# A minibinder on the helix and strands of peptidase S26

The binder covers a largely hydrophobic surface: the target's N-terminal helix, the loop and strand that follow, and a neighbouring loop leading into another strand. The target is the conserved region of peptidase S26 from Alphaproteobacteria, and the 74-residue binder meets it with two helices and a short terminal strand.

Target sequence: MKIFPLMFLSCGALASTSFVHREPLVVWNASASVPIGLYAVQPIGDLAVTDLVVARPPAPLADWLTERHYLPKGAPLIKRVAALPGQKICRDGLAVSVDGIVMTQAREQDHADRPLPVWSGCFVLLPGEAFLLNWNEAASLDGRYFGAFPIEGVVGRAAPLWTREDD

Starting binder: DEFKDKARKLHLISLLIFQYKAIEIEKEYERKNKENPSEEVEKEFERKMEEASDAQTLSLLIYLFFDLYFEPAA

Structure prediction before any mutation:
């Protein structure tokens, strides 16, 4: 009879994983802001502009995204690093720029006609901040609405394993 | 987090199903062995229990992967 050893192992797995919290090695991206598909999570070394990263939003942003059903509770984001500390970020109306170069346009409303956050003016990224922007995707919910992102929330570098669409 | 809560619930459900199946397999073995003890009854019991155990082992491995190594992202 193998019932008791397997029951014990299964119950033990449920109990122990309640106390073990680790970051993923693999993520599935379901949003169109980057190619939909499977990504490996690689260790963060020095961040560079254009790096694709897996990042956990701070609680206010996470709650905002979850309330509007853009992000399942507890799920990370996949976004590109568009700027690093010392670079200047501006939003003038809908135009979003990095070091004077317009990268993308914001939208006034999301797909459900709900207003999107507005900020204006310029700031220089501080140490411990990054600007996350999927500049090739007009519908991306990123720094064009939320500003700077804490680098401590970056889990790792996302490397494509398999994606549905080539960019 | 929502994804891990769902994975835990599914694994708990699979564990309850395994317990139910194992009890039913044992009851059927006891009934058949009492009526007509044979090597065939013993082999059937071992086969059925191995099949149920293999399914629960797979469920455990799937649970561990999705709990420890995988997350959905946006």

Every structure and binding outcome here is computed, with no experimental measurement behind it. Each design edits the working design, the best binder so far.

## The first helix and the end of the second

Does binding get better or worse with glutamate 2 to isoleucine plus arginine 8 to isoleucine? Glu2 shares a backbone hydrogen bond with target Lys73; Arg8 touches target Leu14 and hydrogen-bonds to target Thr17's backbone.

Prediction: Worse, most likely. The binder cannot be placed reliably. Isoleucine cannot reproduce arginine's side-chain hydrogen bond, though either edit could be responsible.

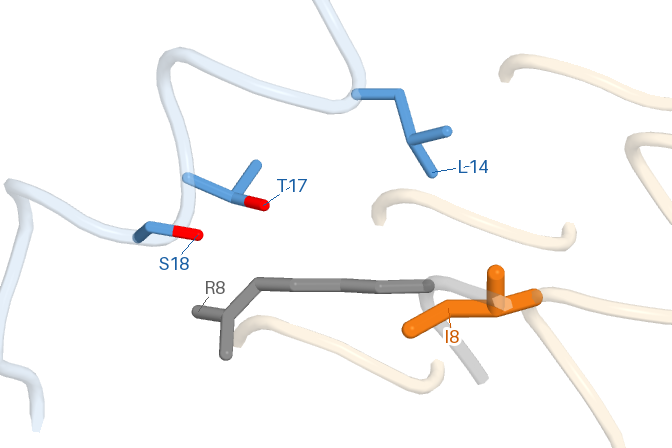
Arginine 8 to isoleucine, with the old side chain gray, the new one orange, and target Leu14, Thr17 and Ser18 blue. Here and below, any dashes link polar atoms that lie close in one sampled model; the text follows the consensus of the predictions, so the two can differ.

Is leucine 68 to glycine a favourable edit? Leu68 rests against target Val20 and Arg22, and its backbone hydrogen-bonds to the latter.

Prediction: No, unfavourable. No dependable complex emerges. Glycine probably removes packing and loosens the end of the helix.

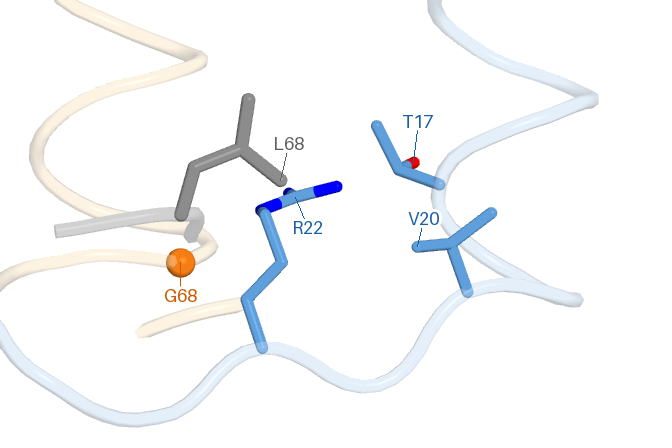
Leucine 68 to glycine, beside target Thr17, Val20 and Arg22.

Do phenylalanine 18 to glutamate and tyrosine 69 to glutamate cost us anything? Phe18 covers target Ile3, Leu6 and Met7. Tyr69 touches target Arg22 and Leu25 and pairs backbones with target Leu25 and Val26.

Prediction: Yes, binding weakens. The binder's position becomes uncertain, plausibly because carboxylates replace rings beside nonpolar residues.

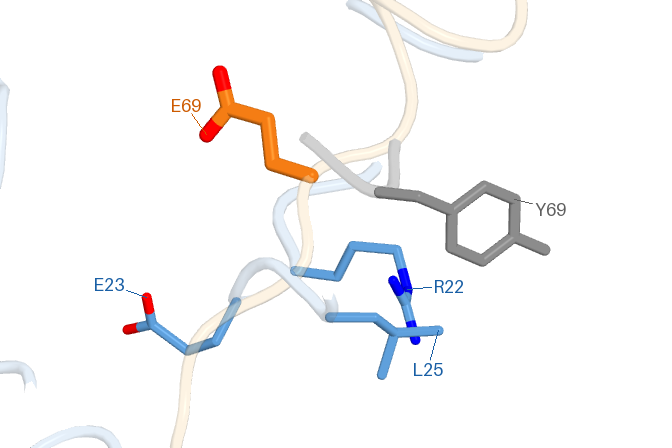
Tyrosine 69 to glutamate, overlaid on the working design's pose, near target Arg22, Glu23 and Leu25.

Do threonine 57 to tyrosine and leucine 68 to valine affect binding? Thr57 grazes target Leu6, while Leu68 meets target Val20 and Arg22.

Prediction: They seem to: binding weakens. The new contacts are unclear. Tyrosine may crowd the interface, or the shorter, beta-branched valine may suit the helix poorly.

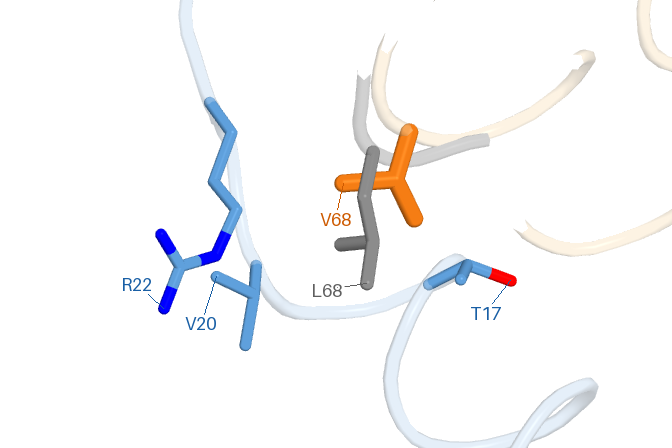
Leucine 68 to valine, with target Thr17, Val20 and Arg22.

## The target's N-terminus and loops

Does serine 53 to glutamate, with alanine 74 to valine, help or hurt? Ser53 lightly brushes target Lys2 and Leu6; Ala74 makes backbone hydrogen bonds with target Pro76 and Ile78.

Prediction: It helps, and both edits enter the working design. Glu53 lies against target Met1, Lys2 and Leu6 and hydrogen-bonds to the backbone of target Lys2 and Ile3, possibly capping that helix. Val74 keeps the backbone pairing and reaches target Leu71, although binder Ala73 loses contact with target Ile78. Either edit could supply the gain.

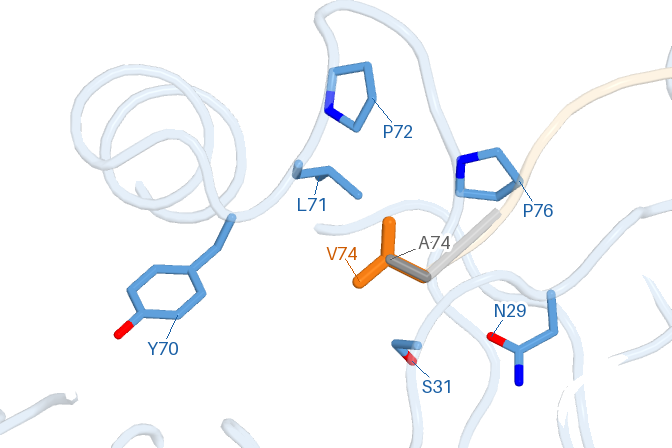
Alanine 74 to valine, near target Tyr70, Leu71, Pro72 and Pro76.

Is binding better or worse with glutamate 46 to phenylalanine and leucine 68 to glutamate? Glu46 has no consistent partner on the target; Leu68 still meets target Arg22.

Prediction: Far worse, most likely. No convincing bound arrangement appears. Despite the nearby arginine, position 68 may need leucine's shape more than a complementary charge, though Phe46 could contribute.

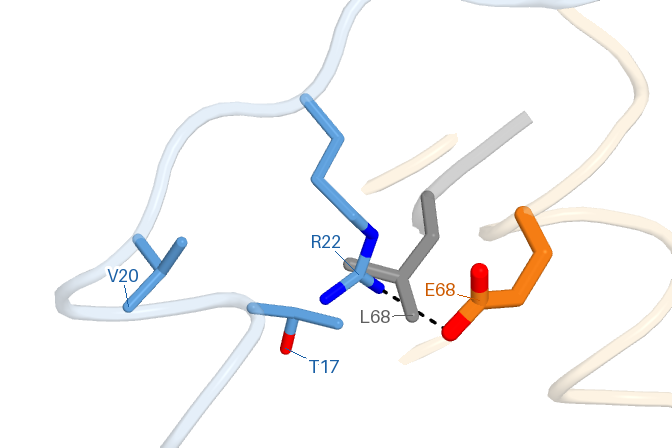
Leucine 68 to glutamate, alongside target Thr17, Val20 and Arg22.

Are glutamate 53 to alanine and proline 72 to isoleucine favourable? Glu53 holds the target's N-terminus, and Pro72 skims target Trp28, Ala75 and Pro76.

Prediction: About neutral, so neither is kept. Ala53 only grazes target Leu6, and Ile72's contacts are faint. Binder His11 and Asp67 gain hydrogen bonds to target Ser10 and Thr17 respectively, while binder Tyr63 loses packing against that threonine. Glu53's contacts may be dispensable, or these shifts may compensate.

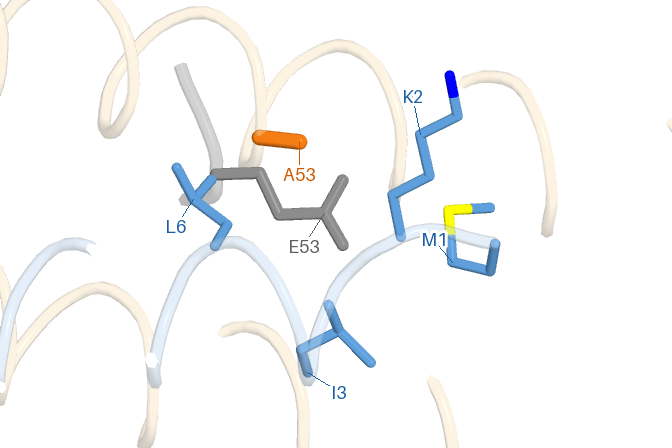
Glutamate 53 to alanine, with target Met1, Lys2, Ile3 and Leu6.

## Along the second helix

Does leucine 64 to lysine cost any binding? Leu64 makes only glancing contact with target Ala13 and Thr17.

Prediction: Yes, a great deal. The binder has no trustworthy placement. Lysine probably brings charge into a sheltered space between helices.

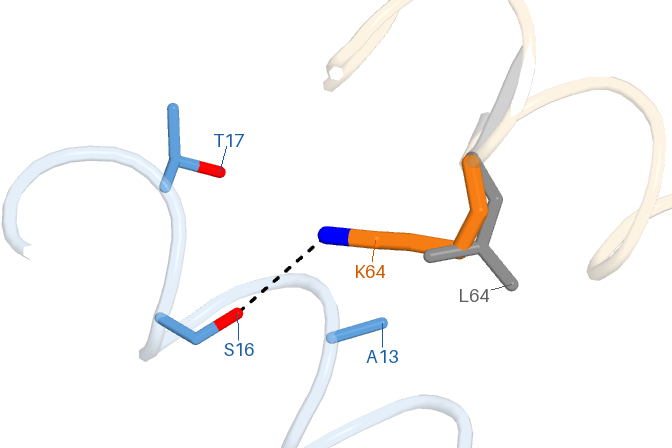
Leucine 64 to lysine, near target Ala13, Ser16 and Thr17.

Does phenylalanine 45 to aspartate affect binding? Phe45 leans on target Met1.

Prediction: It seems to: binding weakens. The complex is poorly defined. A short, charged side chain is probably a poor substitute for a ring against methionine.

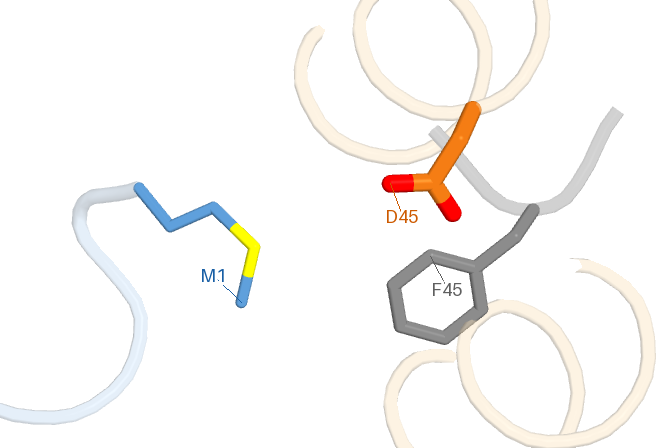
Phenylalanine 45 to aspartate, beside target Met1.

Does glutamine 56 to histidine, with isoleucine 62 to leucine, help or hurt? Gln56 touches target Leu6 and hydrogen-bonds to target Ser10; Ile62 makes no lasting target contact.

Prediction: It helps greatly, and both edits are carried forward. His56 keeps the bond to target Ser10, and binder His11 now touches and hydrogen-bonds to that serine too. Meanwhile, binder Leu12 loses target Leu14, and binder Glu71 approaches the like-charged target Glu23. The paired histidines may satisfy a hydroxyl in greasy surroundings, while Leu62, still off the interface, may steady the helix. Their contributions cannot be separated.

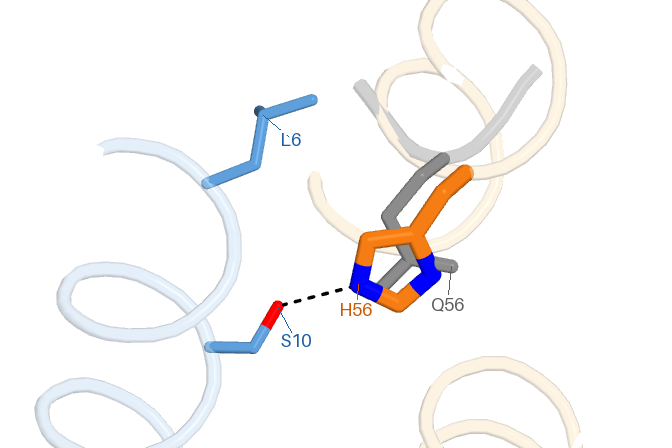
Glutamine 56 to histidine, with target Leu6 and Ser10.

Does binding get better or worse with aspartate 67 to serine? Asp67 sits against target Thr17.

Prediction: Better, most likely, and Ser67 joins the working design. It hardly reaches the threonine. Binder Leu68 regains target Val20, while binder Glu53 loses its bond to target Ile3. Removing a charge beside nonpolar packing may lower the cost of shedding water.

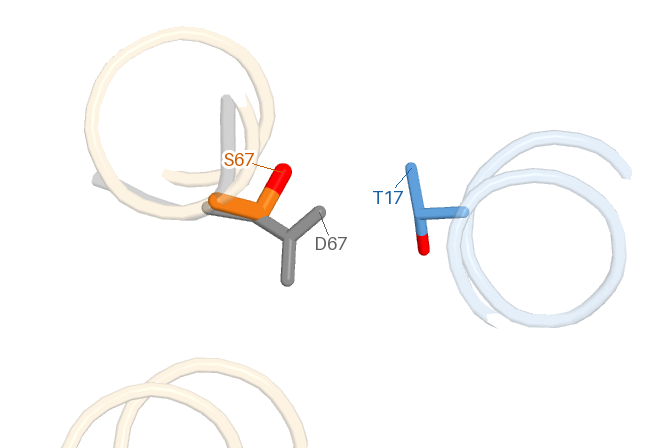
Aspartate 67 to serine, next to target Thr17.

## The helical face and the paired strands

Are leucine 60 to glutamine and phenylalanine 70 to methionine favourable? Leu60 lightly contacts target Leu9, Ser10 and Ala13; Phe70 nestles against target Val26 and Trp28.

Prediction: No, strongly unfavourable. No reliable binding mode emerges. Added polarity between the helices, the missing ring on the strand, or both could explain it.

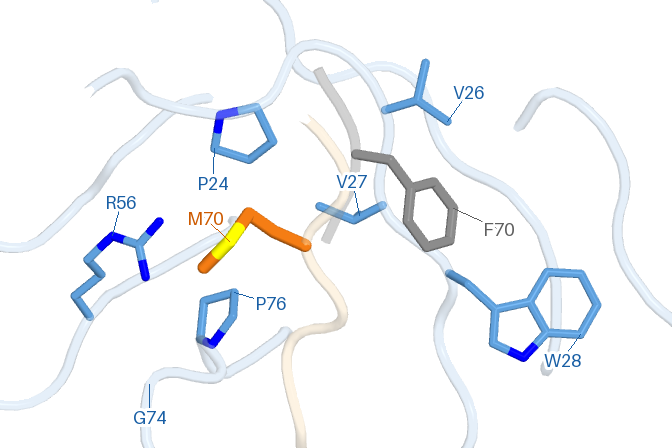
Phenylalanine 70 to methionine, overlaid on the working design's pose, near target Val26, Val27 and Trp28.

Does leucine 60 to proline cost us anything? This is the same leucine that brushes target Leu9, Ser10 and Ala13.

Prediction: Yes, binding falls sharply. The binder's placement is doubtful. Proline lacks a backbone amide hydrogen, so it probably disrupts the helix as well as removing leucine's bulk.

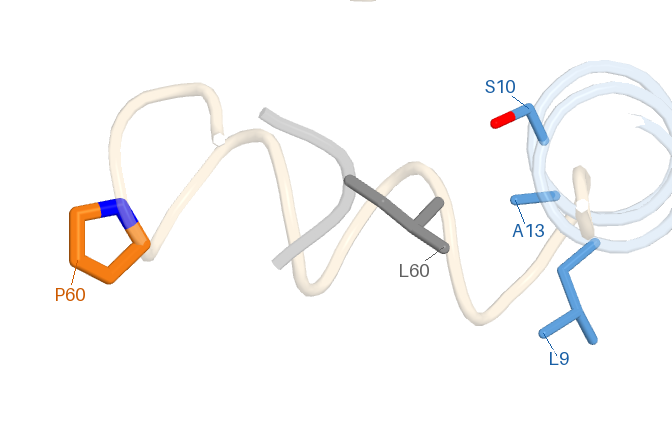
Leucine 60 to proline, overlaid on the working design's pose, with target Leu9, Ser10 and Ala13.

Do glutamine 19 to phenylalanine and tyrosine 69 to isoleucine affect binding? Gln19 just reaches target Met7; Tyr69 contacts target Arg22 and Leu25 and pairs with the target's backbone.

Prediction: They don't appear to, and the working design stands. Phe19 settles against target Met7. Ile69 keeps the backbone bonds and target Leu25 but gives up target Arg22, and binder Leu68 loses target Val20. Gains and losses may cancel, or position 69 may not need a ring.

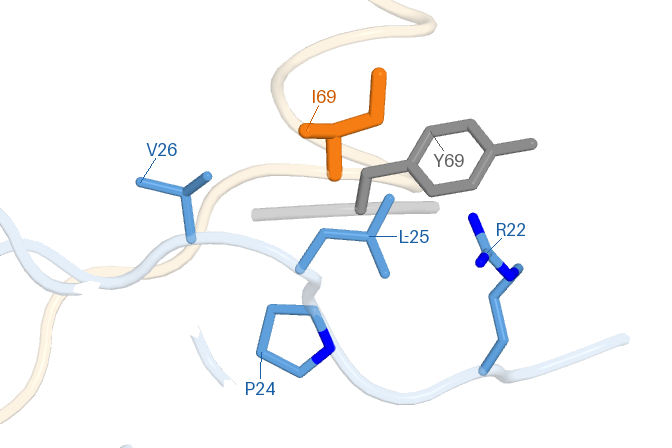
Tyrosine 69 to isoleucine, among target Arg22, Pro24, Leu25 and Val26.

Does phenylalanine 18 to glutamate, with phenylalanine 70 to valine, help or hurt? Phe18 covers target Ile3, Leu6 and Met7, and Phe70 meets target Val26 and Trp28.

Prediction: It hurts badly. The interface cannot be modelled with confidence, perhaps because two separate hydrophobic patches lose their rings together.

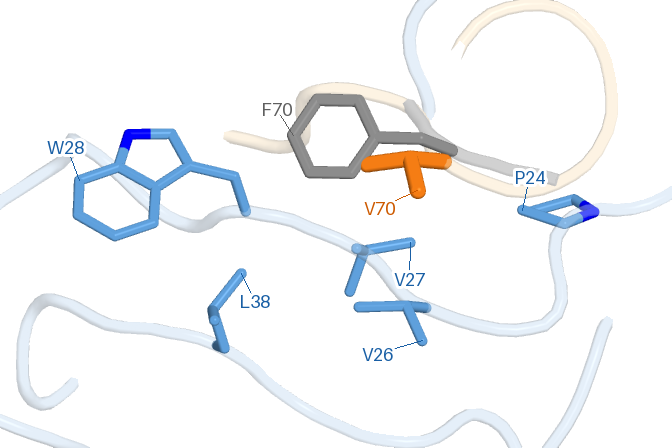
Phenylalanine 70 to valine, near target Val26, Trp28 and Leu38.

Is binding better or worse with alanine 22 to methionine and leucine 60 to glutamine? Ala22 touches target Ile3, while Leu60 skims target Leu9, Ser10 and Ala13.

Prediction: Far worse, most likely. Met22 still meets target Ile3, and Gln60 presses against target Leu9 and hydrogen-bonds to target Ser10. However, binder His11 loses that serine, and binder Met49 loses target Ile3. Each new side chain may displace an existing partner.

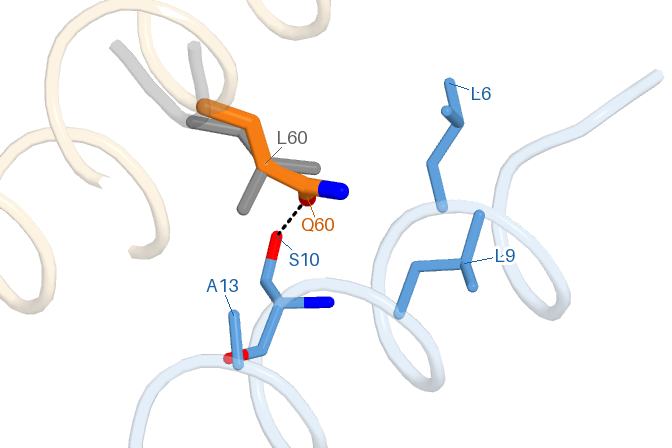
Leucine 60 to glutamine, with target Leu6, Leu9, Ser10 and Ala13.

## The whole interface

The best design, predicted to bind far better than the start, carries serine 53 to glutamate, glutamine 56 to histidine, isoleucine 62 to leucine, aspartate 67 to serine and alanine 74 to valine.

Final binder: DEFKDKARKLHLISLLIFQYKAIEIEKEYERKNKENPSEEVEKEFERKMEEAEDAHTLSLLLYLFFSLYFEPAV

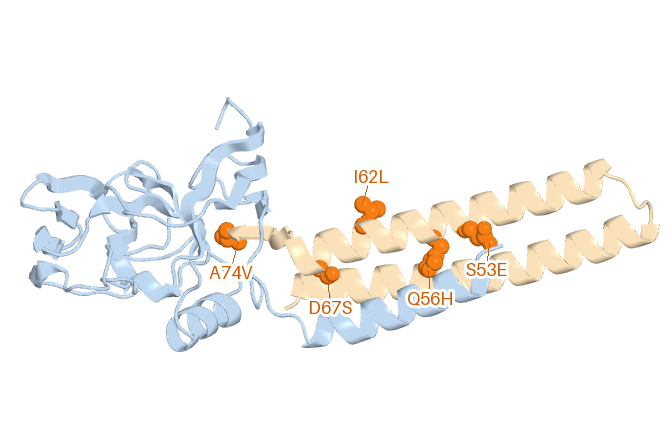
The final complex, with the target pale blue, the binder pale orange and side chains that differ from the start as orange spheres.

Along the target's N-terminus and helix, the predictions favour a hydrophobic binder face built from Leu15, Phe18, Phe45, Met49 and Tyr63, with leucines at 60, 64 and 68. They favour binder His11 and His56 as hydrogen-bond partners for target Ser10, and serine over aspartate at binder position 67.

Binder residues 69 to 74 supply backbone pairing, with aromatic Phe70 against target Val26 and Trp28, Glu71 in a salt bridge with target Arg56, and Val74 against target Leu71. Binder positions 19, 53, 69 and 72 look more tolerant, though only paired edits test them.

The predictions argue against charge at binder positions 45 and 64, proline at 60 and glycine at 68. Paired edits also caution against replacing the binder's Phe18 or Phe70, or making its Leu60 polar, even when that adds hydrogen bonds.